# Substitutions in a minibinder against a DUF910 family protein

The binder covers a mostly helical surface of a DUF910 family protein from Lactobacillaceae. The site runs from a loop rich in valine and tyrosine, along a helix that mixes hydrophobic and acidic side chains, and onto a neighboring helix. The binder is an 82-residue, three-helix minibinder. All structures and outcomes here are predictions from a structural model, and none has been verified by experiment.

Target sequence: MKTLYDVQQLLKKFGVYVYVGKRIWDIELMAIEIDHLYQAGVIDPKMYARVKLVLSHEHRIEAERAREDAAHD

Starting binder sequence: MSEEEKEEVKKFAEELLSIHEKASRERQKEIEELEKKLGKKLSEEEIKKIDEKYRKATRKIQELFEKNPKTLERFWELFENQ

Co-folded model of the target and the binder:
Amino acid sequence: MKTLYDVQQLLKKFGVYVYVGKRIWDIELMAIEIDHLYQAGVIDPKMYARVKLVLSHEHRIEAERAREDAAHD
Amino acid sequence: MSEEEKEEVKKFAEELLSIHEKASRERQKEIEELEKKLGKKLSEEEIKKIDEKYRKATRKIQELFEKNPKTLERFWELFENQ
């Protein structure tokens, strides 16, 4: 569990296919779905912690890009 | 974060889950039914044609994100802090 692709593959195992068409929204929907699975008891705390680190890292990158794009307009 | 704000986050997440999980189930059912009919796994191109049928659900999710940026920010704060 190291990449956004790994999170996507984990969600696919539970029948969840995430595609919203904007990378930050895909990350945020993945977080909503992962949180739901964790609350349902199907993802152990160690895996949940690894997924949170991946999603938080990718989210910070995309949030910074969004701020930079707004500033250049 | 107030209890009212936490309840708004919960309702927002529940609505997204309802839309997205329904679409995911219907998509998977359609894929499985067609694979059974054909006796083989679908190609990426065949799956993409099925995915196009679920763009209405995708647009609804996009709309919820566009209209609720503060609620989404609050979800993210709760998600990171637990």

Each trial makes substitutions in the reference, the highest-ranked binder up to that point, and is compared with it. The starting binder is the first reference.

## Trial 1: L16F/H20I/S24I/L72R

L16F/H20I/S24I/L72R leaves predicted affinity about unchanged. In binder helix 1, I20 still touches target V18 but lacks the histidine's hydrogen bonds to target E33 and the Y17 backbone. F16 gains contact with target L29, I32 and E33, and I24 with G15 and V16. In helix 3, R72 forms a salt bridge with target E28 and reaches W25. These gains may offset the lost hydrogen bonds.

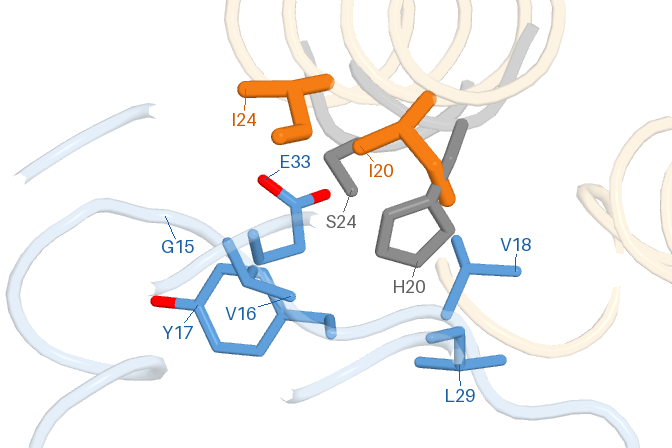
H20I and S24I near target G15, V16, Y17, V18, L29 and E33, with old side chains in gray, new ones in orange and target residues in blue. The close-ups each come from a single predicted structure, whose polar contacts are dashed; the text counts only contacts that most of the models share.

## Trial 2: H20I/Q62I/L72Y/E80K

H20I/Q62I/L72Y/E80K comes out far behind in the prediction. I20 again lacks the histidine's hydrogen bonds, I62 in helix 2 loses the bond to the target V20 backbone, and K80 in helix 3 loses the one to target S56. Y72 gains a bond to target W25. Removing polar anchors from all three helices is a plausible cause, though no single substitution can be blamed.

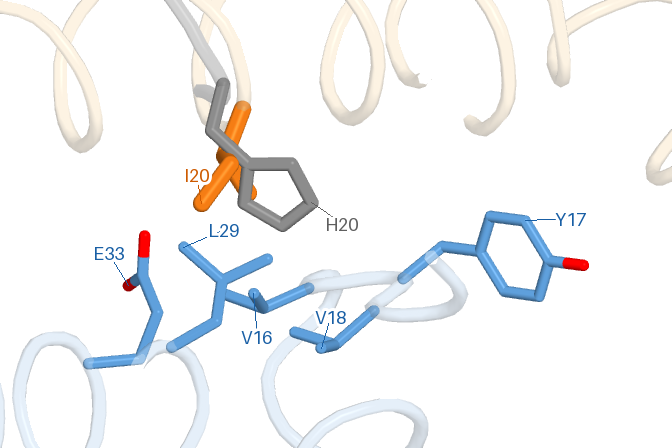
H20I beside target Y17, V18, L29 and E33.

## Trial 3: S24Y

S24Y ranks lower. The serine in helix 1 only grazes target G15, V16 and Y17. The tyrosine lies against target Y17, while binder R27 loses its contact with that residue. The large ring may simply displace an existing partner.

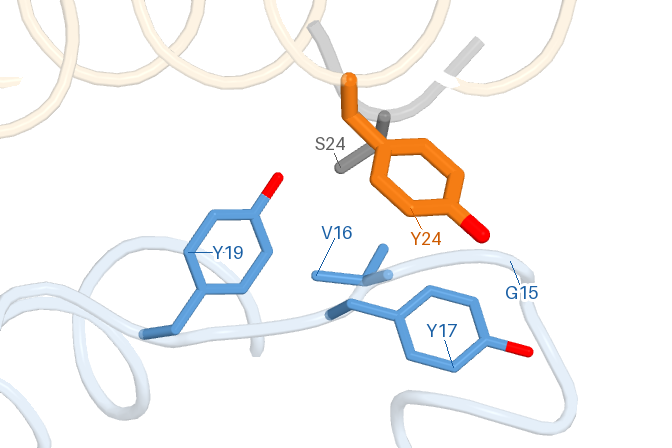
S24Y with target G15, V16, Y17 and Y19.

## Trial 4: R27E/F65L/F75S/F79Y

R27E/F65L/F75S/F79Y is expected to reduce affinity sharply. In helix 2, L65 keeps target W25 but no longer reaches V20 or L29. In helix 3, S75 gives up nearly all of the phenylalanine's contact with target A31 and I32. E27 and Y79 retain their predecessors' partners. The loss of two rings from hydrophobic surface is a likely explanation, although neither is isolated here.

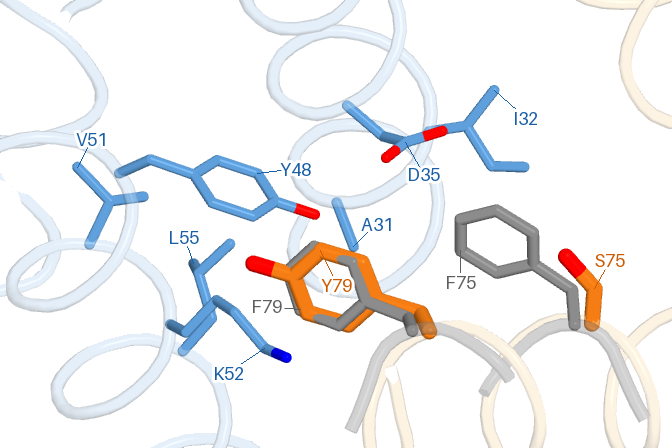
F79Y and F75S near target A31, I32, D35, Y48, K52 and L55.

## Trial 5: R27A

The calculation disfavors R27A. The arginine in helix 1 rests against target Y17, whereas alanine makes no persistent contact with the target. A long side chain probably helps by covering this tyrosine ring.

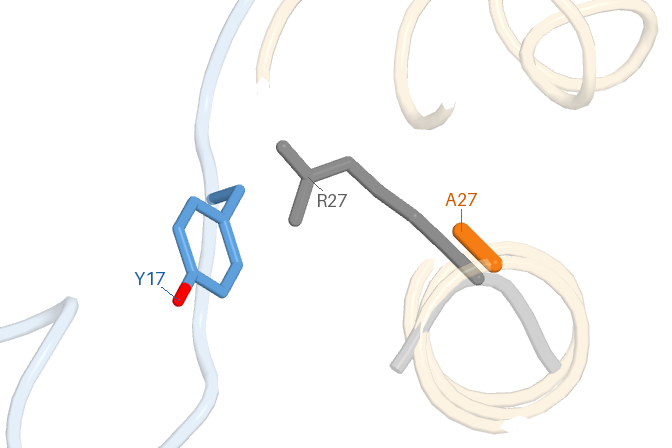
R27A and target Y17.

## Trial 6: E80A

With E80A, the ranking hardly moves. Alanine cannot keep the glutamate's hydrogen bond to target S56, and binder Q82 also loses its bond to target Q39, while binder W76 gains contact with S56. The bond from position 80 appears dispensable, perhaps because water can satisfy the same groups.

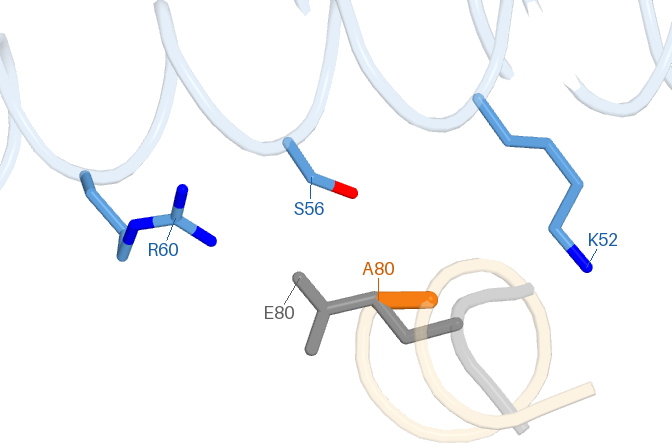
E80A with target K52, S56 and R60.

## Trial 7: E66Q

E66Q is neutral in the prediction. Both side chains, in helix 2, lie against target W25. Glutamine preserves the shape of glutamate while removing its charge, so the charge seems to matter little here.

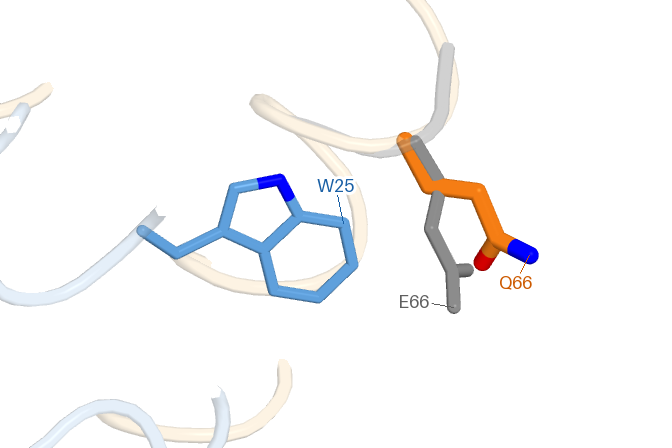
E66Q beside target W25.

## Trial 8: F75W

F75W ranks level with the reference. Tryptophan keeps the contacts with target A31 and I32 and extends to D35, but binder F79 loses contact with target L55. The site seems to accommodate a larger ring without rewarding it.

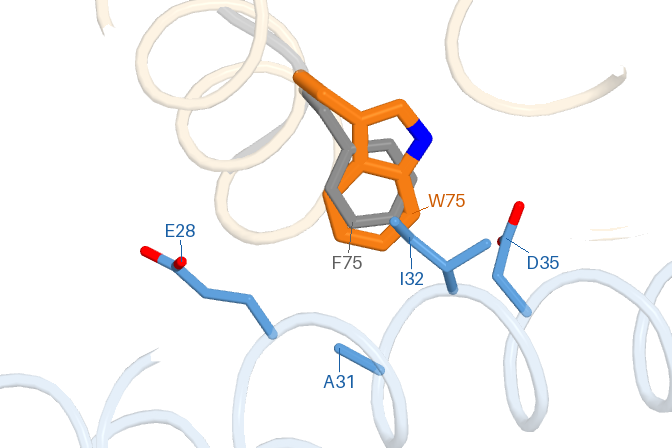
F75W with target E28, A31, I32 and D35.

## Trial 9: R27F/Q62M/F65Y/F75E

Predicted affinity is lower for R27F/Q62M/F65Y/F75E. M62 touches target V20 and W25 but loses the hydrogen bond to the V20 backbone. Y65 retains only target W25, and E75 loses A31 while placing a charge beside hydrophobic I32. F27 stays against target Y17, and binder Y54 gains bonds to the target loop's backbone. These apparently do not compensate for the combined losses.

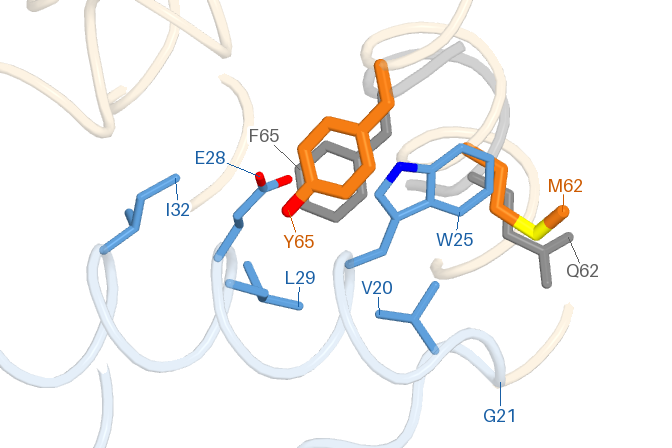
F65Y and Q62M near target V20, W25, E28 and L29.

## Trial 10: F12Y

F12Y comes out behind in the prediction. The phenylalanine in helix 1 only brushes target I32, and the tyrosine has no lasting target contact. So small a change at the interface does not explain the result; the hydroxyl may fit poorly within the binder itself.

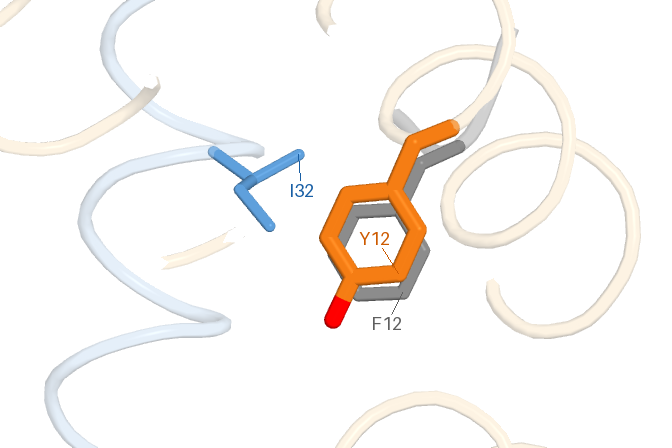
F12Y and target I32.

## Trial 11: H20N

H20N is expected to enhance affinity and becomes the reference. Asparagine keeps the hydrogen bonds to target E33 and the Y17 backbone, and still touches L29, though no longer V18. Elsewhere, binder T58 gains a bond to the target Y19 backbone, and binder W76 reaches target S56. The compact amide may satisfy the same polar partners while letting the binder settle better against the loop.

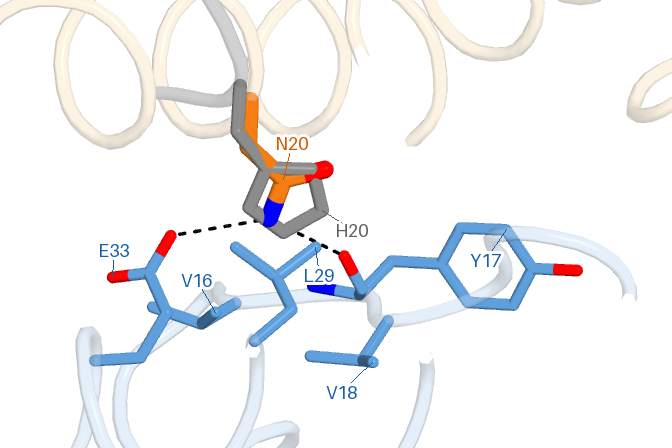
H20N with target Y17, V18, L29 and E33.

## Trial 12: L17I

The calculation shows no clear preference for or against L17I. In helix 1, isoleucine keeps target I32 and H36 but loses E33. Binder E21 gains contact with target V16, and binder T58 loses its bond to the target Y19 backbone. Either aliphatic shape appears adequate, and the reference retains leucine.

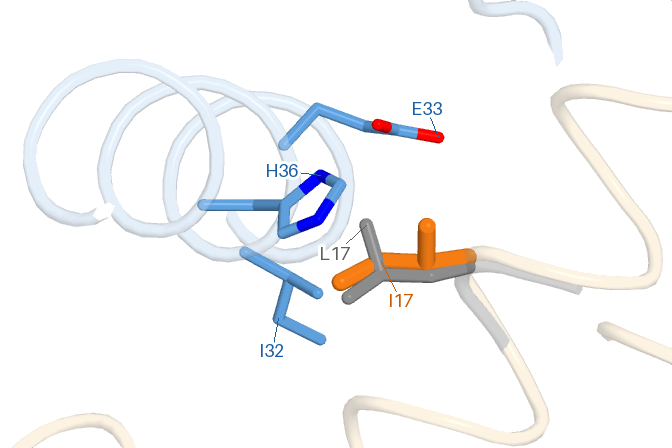
L17I beside target I32, E33 and H36.

## Trial 13: F12L/L17I/T58V/L72I

F12L/L17I/T58V/L72I ranks higher, and all four substitutions join H20N in the new reference. L12, like the phenylalanine before it, has no stable target contact. I17 touches target I32 and H36, and I72 keeps E28. In helix 2, V58 retains target V20 but gives up Y19 and the hydrogen bond to its backbone, while binder F65 trades target V20 for E28.

These contacts do not readily explain the gain. L17I alone is neutral, so the benefit presumably comes from the other substitutions or their combination, possibly through packing within the binder.

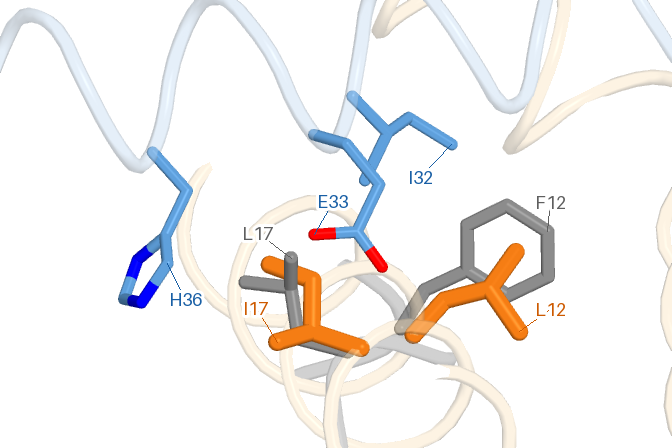
L17I and F12L with target I32, E33 and H36.

## Trial 14: L16Y

For L16Y, predicted affinity falls. Tyrosine turns the leucine's glancing contacts with target L29 and I32 into fuller ones, but binder N20 loses contact with L29. The ring may crowd N20 or bring a hydroxyl into hydrophobic surroundings. The neutral result with F16 in trial 1, amid other substitutions, leaves open whether size alone is a problem.

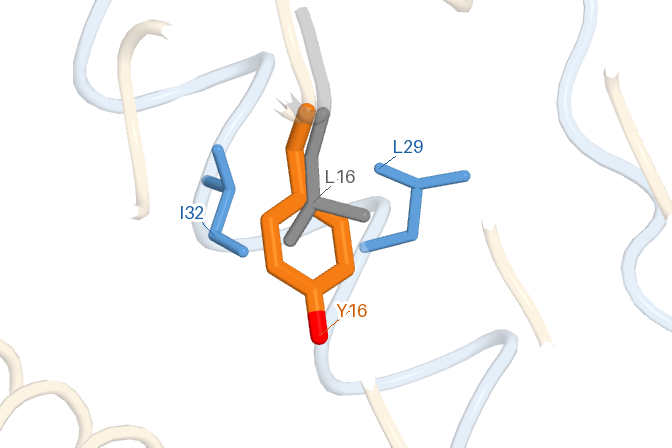
L16Y beside target L29 and I32.

## Trial 15: E80D

E80D has no appreciable effect on predicted affinity. The shorter aspartate preserves both the negative charge and the hydrogen bond to target S56. Together with E80A, this suggests that the position makes few demands.

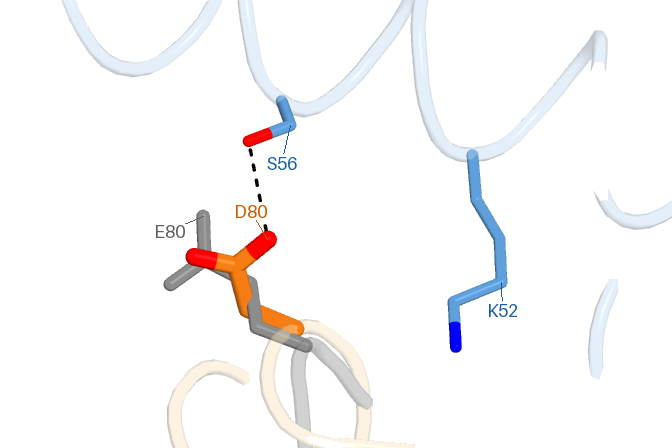
E80D with target K52 and S56.

## Trial 16: A13V

A13V and the reference rank about equally. Valine in helix 1 makes firmer contact with target I32, which alanine only skims. The added hydrophobic contact may be too small to matter, or may be offset by valine's weaker helix propensity.

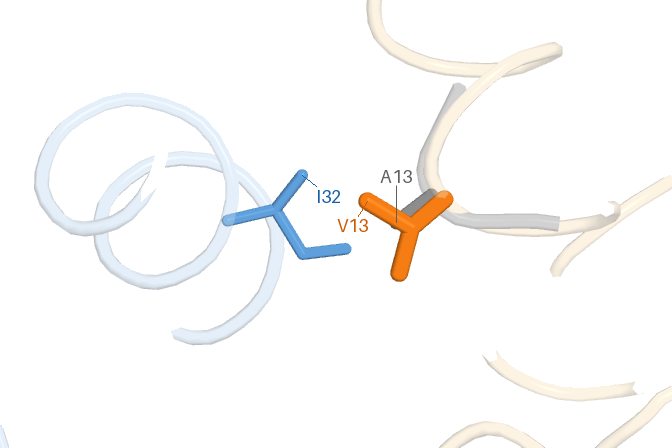
A13V and target I32.

## Trial 17: F65S

F65S is expected to reduce affinity. The phenylalanine spans target W25, E28 and L29, whereas serine only grazes W25 and E28. Binder E21 also loses its target contacts, and new hydrogen bonds from binder D51 and Y54 to target Y17 do not restore the ranking. The ring probably fills space that serine leaves open, consistent with the reduced contacts of L65 and Y65 in earlier combinations.

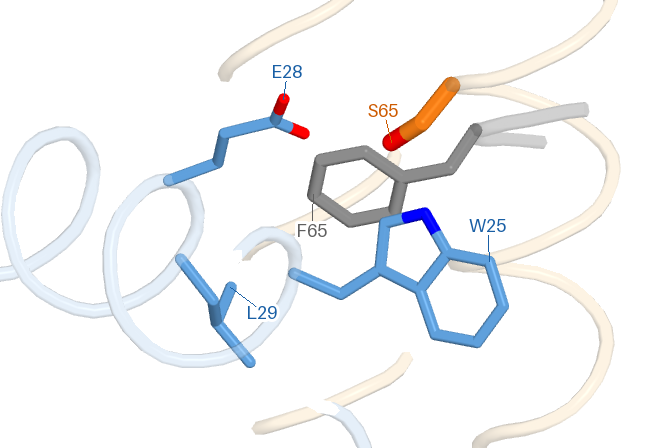
F65S with target W25, E28 and L29.

## Trial 18: Q82W

Q82W is disfavored by the calculation. The binder's C-terminal glutamine forms hydrogen bonds with target D35 and Y48. Tryptophan loses these and keeps only the bond from its backbone to target K52. At the other end of the site, binder E21 and V58 lose contact with the target loop. An amide, which both donates and accepts hydrogen bonds, seems better suited to this polar patch than a bulky ring.

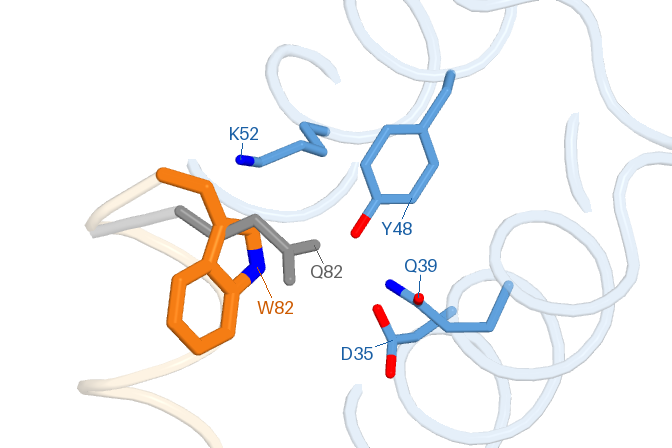
Q82W near target D35, Q39, Y48 and K52.

## The resulting design and what the target favors

The best design overall is that of trial 13, carrying F12L/L17I/H20N/T58V/L72I. It ranks above the starting binder, and its interface is predicted with confidence.

Final binder sequence: MSEEEKEEVKKLAEELISINEKASRERQKEIEELEKKLGKKLSEEEIKKIDEKYRKAVRKIQELFEKNPKTIERFWELFENQ

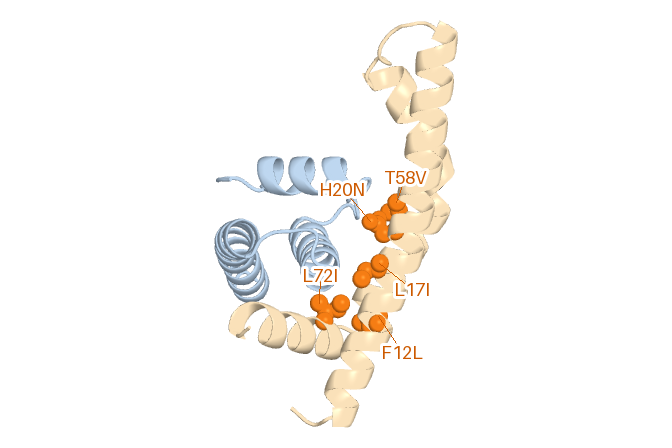
The whole final complex, with the target in pale blue, the binder in pale orange and side chains that differ from the start as orange spheres.

The predictions favor a hydrophobic center with polar anchors around it. Binder F65 covers target W25, E28 and L29, with V58 and I61 against target V20. Binder position 75 accepts phenylalanine or tryptophan over target A31 and I32, and position 17 accepts leucine or isoleucine against I32 and H36. Binder W76 and F79 bridge the two target helices around A31 and L55, although their individual contributions are not isolated.

Among the polar positions, the calculation favors asparagine at binder position 20, bonded to target E33 and the Y17 backbone, and glutamine at 82, bonded to target D35 and Y48. Arginine at 27, over target Y17, is preferred to alanine. Binder S24 and Q62 also bond to the target loop's backbone in the final model; Q62 is replaced only in combinations, both of which rank lower. Binder positions 13, 66 and 80 tolerate the single substitutions tried.

The predictions argue against shrinking F65, against tyrosine at binder positions 12, 16 or 24, and against tryptophan at 82. Serine or glutamate at 75 is also suspect, on the evidence of combinations alone. Added contact by itself is a poor guide, since none of the single substitutions to a larger side chain raises predicted affinity.